# Shaping a nanobody against an acetyltransferase domain

How does a protein grip a surface that mixes acidic side chains with oily ones? Burying a carboxylate is costly unless a partner replaces its water, while hydrocarbon needs a neighbor of matching shape. Our target, an N-acetyltransferase domain-containing protein from Bacillota, poses both problems. Every structure and outcome here is computed, and none is measured.

The target: MVENFVIVPLTTEDREQACRVFEQTIPEAFAAEGLGHLIEDIREEVDGKRKLVNAALGAASSSDPHGKGKTAGESPVLFLVAKIGREVVGTISYGPCGKETRDCTRNALDEVGELGSLYVLPAYQGQGIGAALIEAMAKALQERGIERFCLDSGYKRAQQKWLRKFGEPYVVAKDYWGPGQDHMVWLCQVGDYVVRR

The starting nanobody: DVQLVESGGGVVQPGGSLRLSCVASGYTVGLLSMGWYRQAPGKEREKVAHIDRDGNTYYADSAKGRFTISRDESKNTVYLQMNSLRPEDTAAYYCRAFAYGIIKEYWGQGTLVTVSS

Folding the sequences together gives this model.
């Protein structure tokens, strides 16, 4: 039932359920690559997302939500969750550019925040929740006066989806991950992805 | 294109020291989780140590207190300093890198460490 979900900012009450999304989706991503047996690597990736959730919750308790005293190149950390009833079924984040984006763009986008942590529970995939998460984040960014975001992917399936949604990449780092495995970075205007009502 | 090349293996007496090096080519070692594994004859491969993308280090119990993993991003190199070597440390040592963004594992060809009198 696609119409029963809502998208809201992450709160402390959502922490464990957001982490459960990571715990279910990340192992499936590894398994899809034939690497589901790499338990320690999976745990390390999940732990990385837990740290990002904690950083977002810590930033929400800060008295400076717009980053008045922030250092150059840092963006706020924001997390949204998609919920059905009390269950978190999807996530999206916004924060400072990751290492791959910085490397591929030679730090040209250091002052542009990056969308990431876009996960939807397997049972709820293919129902428009991912697109709704992106649109909700764009609206949240617009409300904060943020005009641009970036995102990246080295994963071919995601690249195909993002080429259709976002168009031509800002950078294509050819063979970045090995022969035939490019890394792509998109730079987007927030206003292009805000749904008007 | 990631390639990993190990060096620094050799023959050493018990109690001696060796420093293994793993030079990465293709991109910066700070983008990857990097580690050292070993395989002794007739035994399964086992992790010795790894360093994550944030610089945190992790050690197998057999390595704690004797081995140190470190990273020098300016040389695109990860090291394993092995002190107080024992005959049971005799193995082929392999450098491993892991890229979480594409869920991909990279291995070096290995370097042999022999601890014997």
């Amino acid at each position: 039932m696609v119409e029963n979900f809502v998208i809201v900012p992450l709160t402390t009450e959502d922490r464990e359920q957001a982490c459960r999304v990571f715990e279910q989706t990340i192992p499936e991503a590894f398994a899809a690559e034939g690497l589901g047996h790499l338990i320690e690597d999976i745990r390390e990736e999940v732990d990385g997302k837990r740290k990002l959730v904690n950083a977002a919750l810590g930033a929400a308790s800060s008295s400076d939500p717009h980053g008045k005293g922030k250092t150059a190149g840092e963006s706020p950390v924001l997390f949204l969750v998609a919920k059905i009833g009390r269950e978190v079924v999807g996530t999206i984040s916004y924060g400072p550019c990751g290492k791959e984006t910085r490397d591929c763009t030679r730090n040209a986008l250091d002052e542009v925040g990056e969308l990431g942590s876009l996960y939807v529970l397997p049972a709820y995939q293919g129902q428009g929740i991912g697109a709704a998460l992106i649109e909700a984040m764009a609206k949240a960014l617009q409300e904060r006066g943020i005009e641009r975001f970036c995102l990246d992917s080295g994963y071919k399936r995601a690249q195909q989806k993002w080429l259709r949604k976002f168009g031509e990449p800002y950078v294509v780092a050819k063979d970045y991950w090995g022969p035939g495995q490019d890394h792509m970075v998109w730079l987007c205007q927030v206003g292009d992805y805000v749904v008007r009502r | 294109d990631v390639q990993l090349v190990e060096s620094g293996g050799g023959v050493v007496q018990p109690g001696g020291s060796l420093r293994l090096s793993c030079v990465a080519s293709g991109y910066t070692v700070g983008l990857l989780s990097m580690g050292w594994y070993r395989q002794a004859p007739g035994k399964e491969r086992e992790k010795v140590a790894h360093i994550d993308r944030d610089g945190n280090t992790y050690y197998a119990d057999s390595a704690k207190g004797r081995f140190t993993i470190s990273r020098d991003e300016s040389k695109n190199t990860v090291y394993l300093q092995m002190n107080s070597l024992r005959p049971e440390d005799t193995a082929a040592y392999y450098c491993r890198a892991f890229a979480y963004g594409i869920i991909k594992e990279y291995w070096g060809q290995g370097t042999l460490v022999t601890v014997s009198s």

Numbering runs sequentially along each chain, without an antibody scheme. Edits always belong to the binder, and each variant is compared with the working design, the best so far.

## T28->K and R96->A

T28 in CDR1 grazes the target's D103, and R96 in CDR3 forms a salt bridge with its D41. Should these edits raise or lower predicted binding?

Lower it, greatly, and no reliable pose emerges. Leaving D41 without its positive partner is a plausible cause, though the lysine may contribute. We keep the starting design.

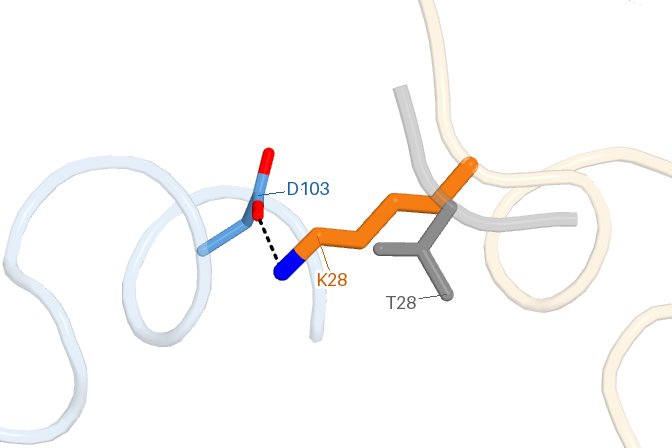
T28->K beside the target's D103, with the old side chain gray, the new one orange and target residues blue. In every panel, a dashed line is a polar contact in that particular model; the text counts only contacts that most of the models share.

## Y27->I, F98->Y, I103->H and E105->Y

Y27 rests on the target's Y176 and W177. In CDR3, F98 touches target F30, L38 and D41, I103 touches A29, F30, E33 and L35, and E105 brushes L38. How does this variant's modelled binding compare?

It is far weaker, with no dependable pose. Polar groups at 98 and 103 may suit that oily patch poorly. The edits are dropped.

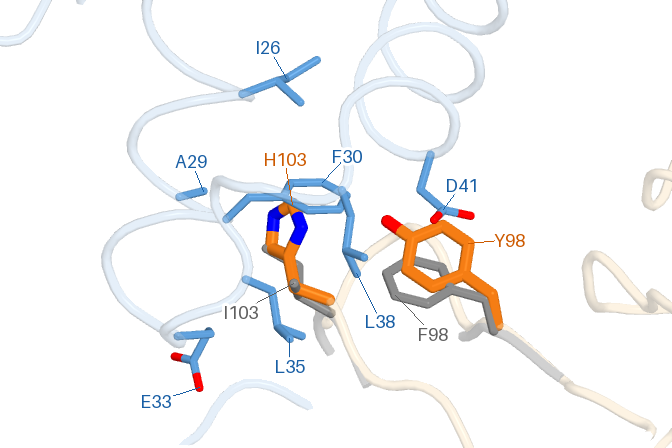
I103->H and F98->Y laid onto the earlier pose, near target F30, L35 and L38.

## R53->K and I103->V

R53 in CDR2 pairs with the target's E100, and its backbone hydrogen-bonds to K99. I103 lies against the target's helix around F30. Which way does predicted binding move?

Downward. K53 keeps only the backbone bond, and V103 no longer reaches target A29. Shorter reach could matter at either position, and neither edit stays.

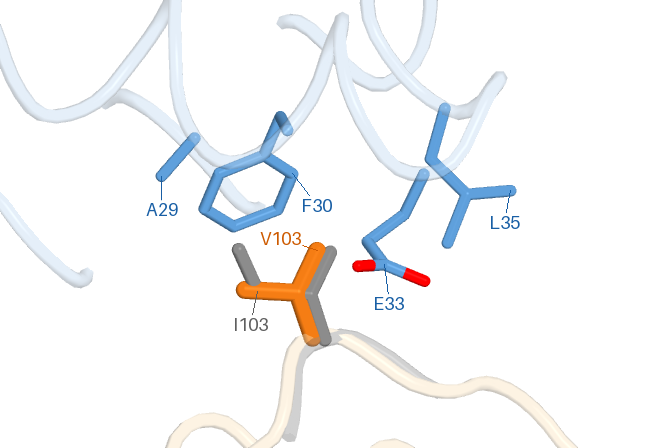
I103->V beside target A29, F30, E33 and L35.

## L31->K, Y58->T, F98->L and G101->R

L31 in CDR1 touches target K99 and D103, while Y58 in CDR2 has no lasting contact. F98 covers target F30, L38 and D41, and G101 skims Y155. Do these edits make a better predicted binder?

Yes. R101 forms salt bridges with target E100 and D152 and leans on W177. K31 retains K99, L98 retains F30 and D41, and T58 stays clear. Supplying a positive charge to two acids is the likeliest gain, although it is not isolated. All four edits enter the working design.

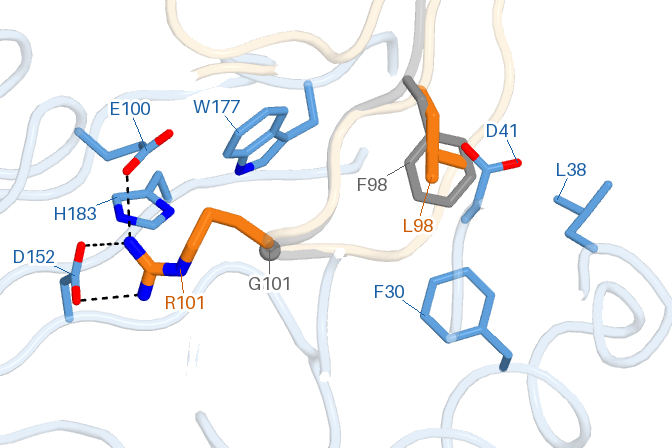
F98->L and G101->R among target F30, D41, E100, D152 and W177.

## R53->K, L98->V, Y100->Q and I102->L

R53 now pairs with target E45, and L98 touches F30 and D41. In CDR3, Y100 spans target F30, D41, E44 and E45, and I102 meets G154 and W177. Would you agree that this variant should bind better?

Disagree; predicted binding is far worse. Q100 hydrogen-bonds to target D41 and E44, and L102 keeps its neighbors. But K53 loses the salt bridge, V98 loses F30, and the binder's K104 loses its hydrogen bonds. These losses probably outweigh the new bonds, and we move on unchanged.

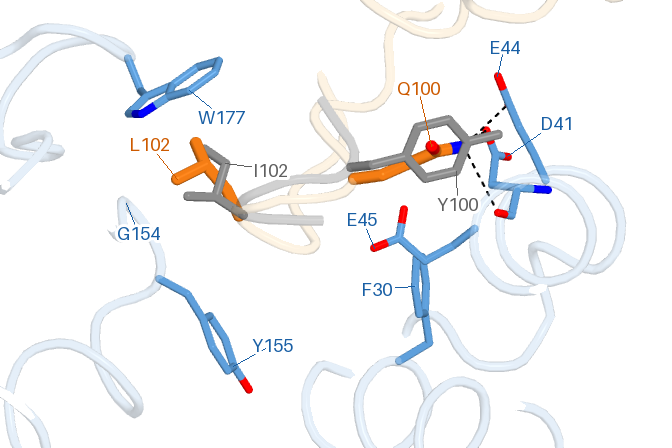
Y100->Q and I102->L near target D41, E44, G154 and W177.

## Y27->H and Y106->R

Y27 lies on target Y176 and W177, and Y106 in CDR3 hydrogen-bonds to W177's backbone. Would we expect binding to rise or fall?

Most likely fall. H27 touches only Y176, R106 finds no stable partner, and the binder's K104 also releases W177. The hold on that target loop seems to loosen, so both tyrosines remain.

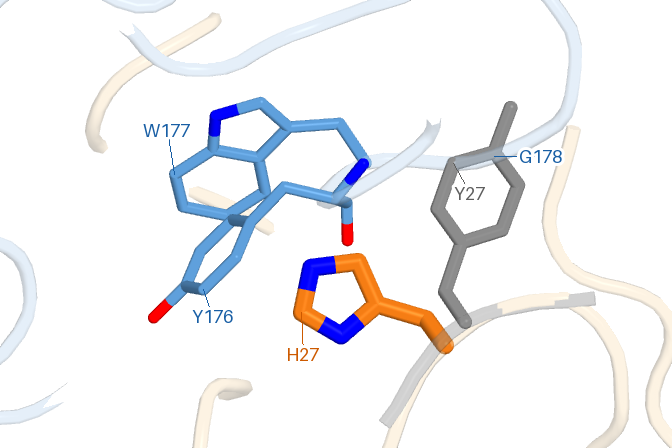
Y27->H near target Y176, W177 and G178, with the old binder laid onto the new pose.

## K31->V, R101->Y, I102->L and K104->D

K31 touches target K99, R101 pairs with E100 and D152, and I102 meets G154 and W177. K104 in CDR3 hydrogen-bonds to target Q181 and W177's backbone. What happens to modelled binding?

It weakens sharply, leaving no trustworthy pose. Removing three positive charges and adding a negative one probably suits this acidic site badly. Nothing is carried forward.

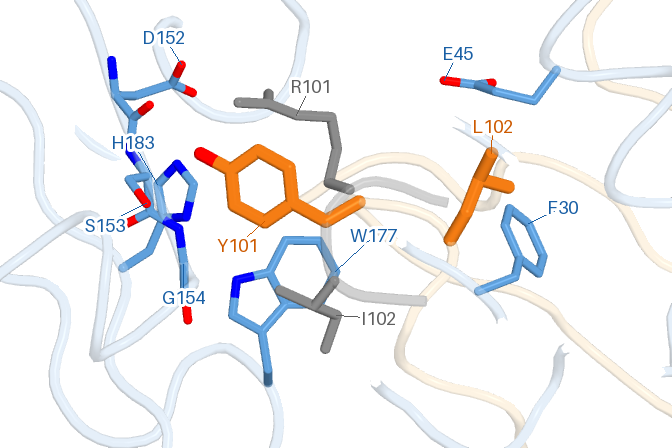
R101->Y and I102->L laid onto the earlier pose, near target D152, G154 and W177.

## D54->R and E105->L

D54 in CDR2 forms a salt bridge with target K51, and E105 rests on L38. In which direction does predicted binding go?

Upward. R54 pairs with target E44, despite lying near the positive K51, and L105 touches both L35 and L38. Shedding two acids and covering more hydrocarbon may both help. This becomes the working design.

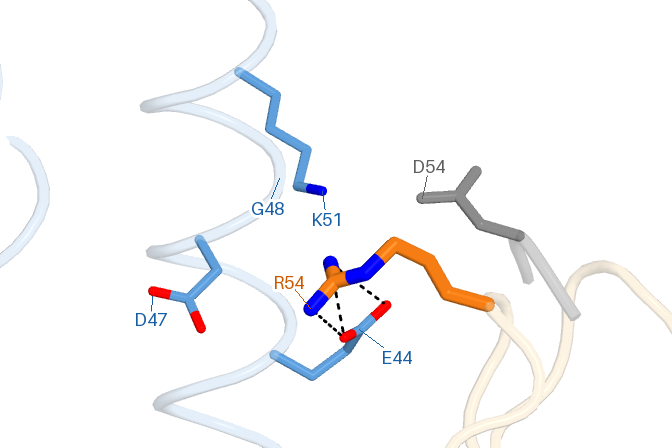
D54->R among target E44, D47, G48 and K51.

## D52->N and Y100->A

D52 in CDR2 sits against the like-charged target E44. Y100 spans target F30, D41, E44 and E45, hydrogen-bonding to D41. Is this variant predicted to be a better binder?

It is. N52 still touches E44, while A100 touches only E45. Relief from repulsion plausibly helps; the contacts do not show why losing the ring is tolerated. Both edits join the working design.

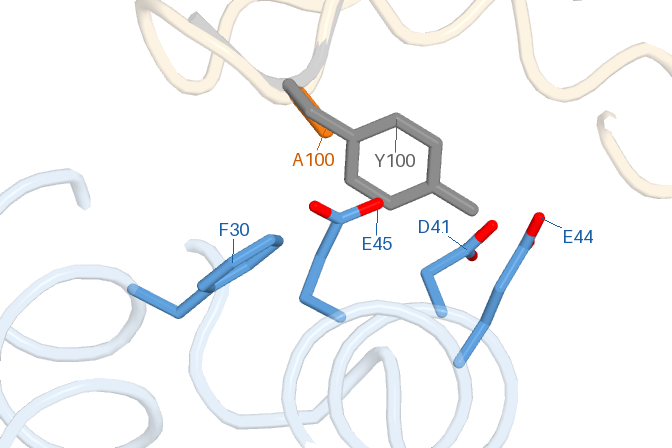
Y100->A beside target F30, D41, E44 and E45.

## Y27->F, K31->D, I103->L and K104->E

Y27 now hydrogen-bonds to target E100 besides touching Y176 and W177. K31 meets target K99, I103 the patch around F30, and K104 both W177 and Q181. Suppose someone expects tighter binding: do you agree?

No, the prediction is weaker. F27 loses steady contact, and D31 pairs with target K99 but approaches the acidic E100 and D103. L103 trades L35 for Y155, and E104 holds only Q181. Lost hydrogen bonds and added acids may share the blame. The edits are discarded.

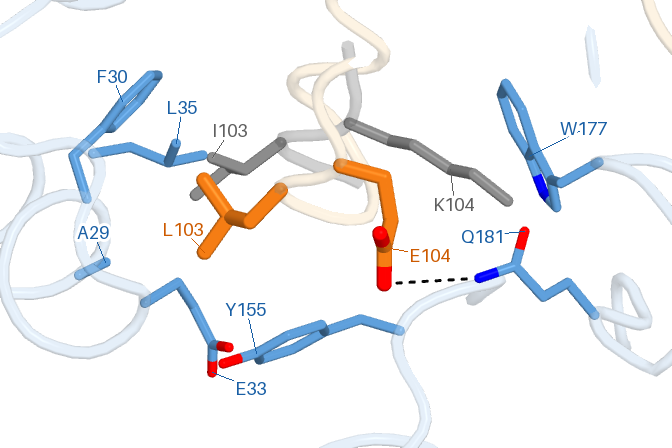
I103->L and K104->E near target F30, L35, Y155, W177 and Q181.

## T28->W, L98->T, I103->R and K104->R

T28 grazes target K99, L98 and I103 share F30, and K104 bonds to W177 and Q181. Should predicted binding climb or drop?

Drop, and steeply. W28 still only grazes K99, T98 loses F30, R103 exchanges L35 for Y155, and R104 loses both hydrogen bonds. Positive charge apparently cannot replace fit. The working design stands.

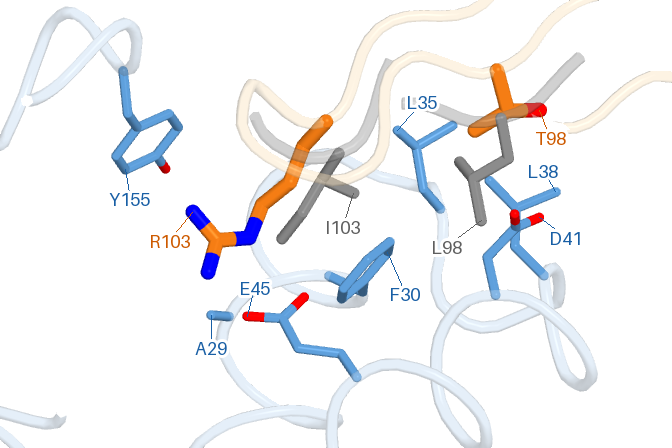
I103->R and L98->T near target F30, L35, D41 and Y155.

## R54->D and K104->R

R54 now sits near target K51 without a steady salt bridge, while K104 bonds to W177 and Q181. How does the variant compare in the model?

It binds more weakly. D54 does not recover its pairing with K51, and R104 merely brushes the target. Arginine's broad tip may not fit where lysine's does, though the restored acid could also hurt. Neither edit is kept.

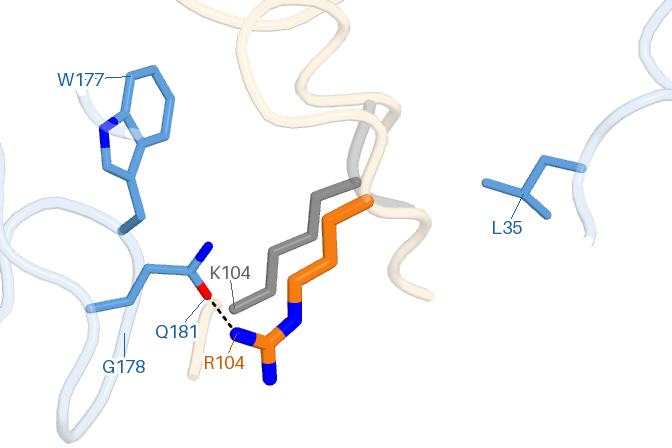
K104->R beside target L35, W177, G178 and Q181.

## T28->I and L98->R

T28 scarcely meets target K99, and L98 lies on F30 and D41. Where does predicted binding head?

Far downward, with no convincing pose. Arginine might seem a partner for D41, but the binder's R96 already serves it, and F30 probably prefers hydrocarbon. Position 28 could also contribute. We retain T28 and L98.

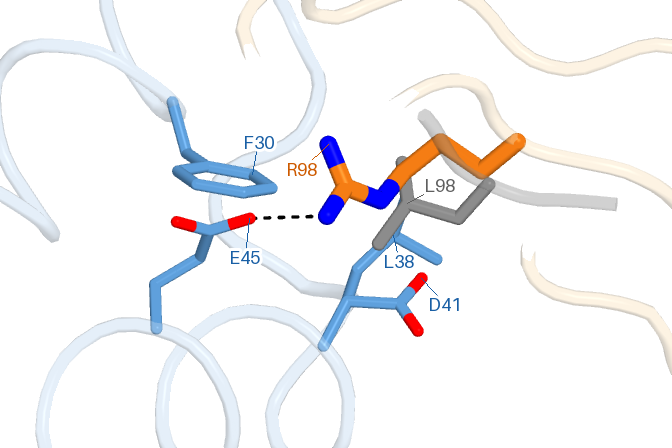
L98->R near target F30, L38, D41 and E45.

## L32->F and K104->R

L32 in CDR1 has no persistent contact, and K104 bonds to target W177 and Q181. Do these edits improve predicted binding?

No, they worsen it. F32 reaches W177, but R104 again loses the hydrogen bonds, and the binder's D1 and Y27 lose theirs too. That recurring pattern casts suspicion on R104. Both edits are set aside.

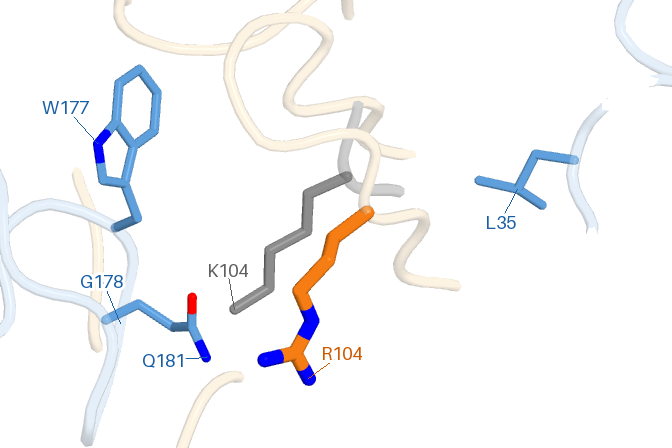
K104->R near target L35, W177, G178 and Q181.

## I102->V and L105->N

I102 touches target G154 and W177, and L105 covers L35 and L38. Would you accept that this variant should bind better?

You should not; it is predicted to bind worse. V102 keeps both neighbors, while N105 loses L38. Poorer cover of the target's leucines is the likelier cause. The working design is unchanged.

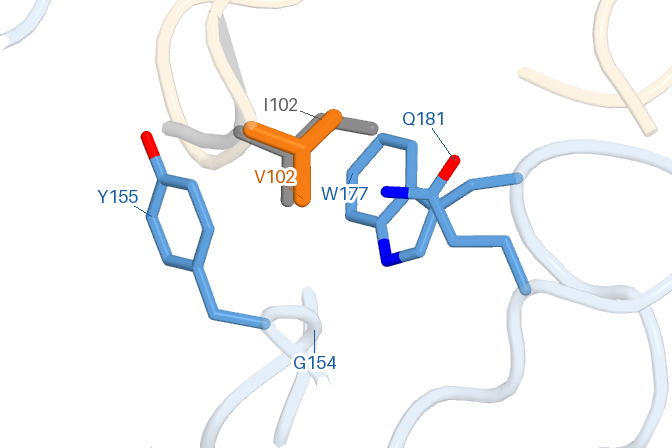
I102->V beside target G154, Y155, W177 and Q181.

## N52->D and L105->E

N52 touches target E44, and L105 rests on L35 and L38. Should restoring the acids raise or lower predicted binding?

Lower it, most likely. The same neighbors remain, but D52 again faces a like charge and E105 puts a carboxylate beside hydrocarbon. Either mismatch could be responsible, and both edits are dropped.

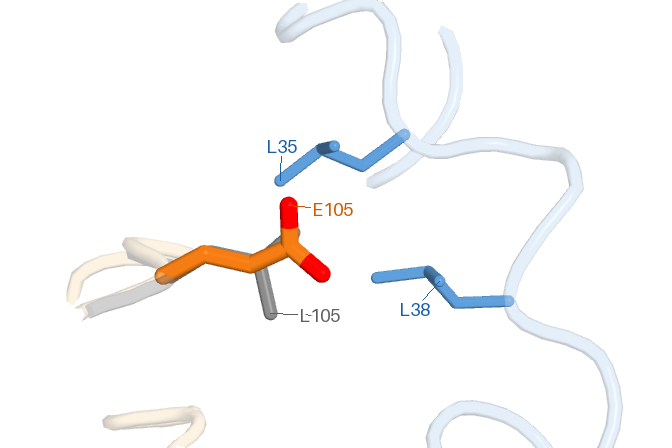
L105->E beside target L35 and L38.

## What this target wants

The best design overall carries L31->K, D52->N, D54->R, Y58->T, F98->L, Y100->A, G101->R and E105->L. It has a confidently modelled interface and is predicted to bind far better than the start.

Its sequence: DVQLVESGGGVVQPGGSLRLSCVASGYTVGKLSMGWYRQAPGKEREKVAHINRRGNTTYADSAKGRFTISRDESKNTVYLQMNSLRPEDTAAYYCRALAARIIKLYWGQGTLVTVSS

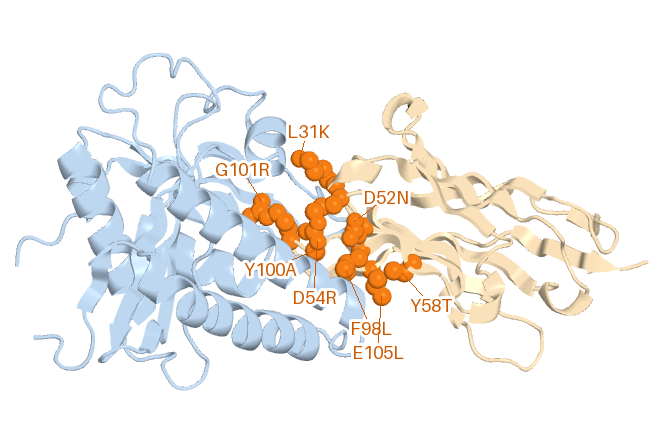
The final complex, with the target pale blue, the binder pale orange and side chains that differ from the start as orange spheres.

Since edits came in groups, individual preferences are inferences. The predictions favor positive partners for the target's acids: binder R96 for D41, R101 for E100 and D152, R53 for E44 and E45, and K47 for E40. They favor neutral asparagine at 52, and alanine suffices at 100.

They also favor binder L98, I103 and L105 over the target's F30, L35 and L38. Around target W177, they favor packing from Y27 and I102 and hydrogen bonds from K104 and Y106.

The predictions argue against acids at binder positions 52, 54, 104 and 105, against smaller or polar side chains on the oily patch, and against arginine at 98, 103 or 104. Even on this acidic surface, positive charge seems useful only where it fits.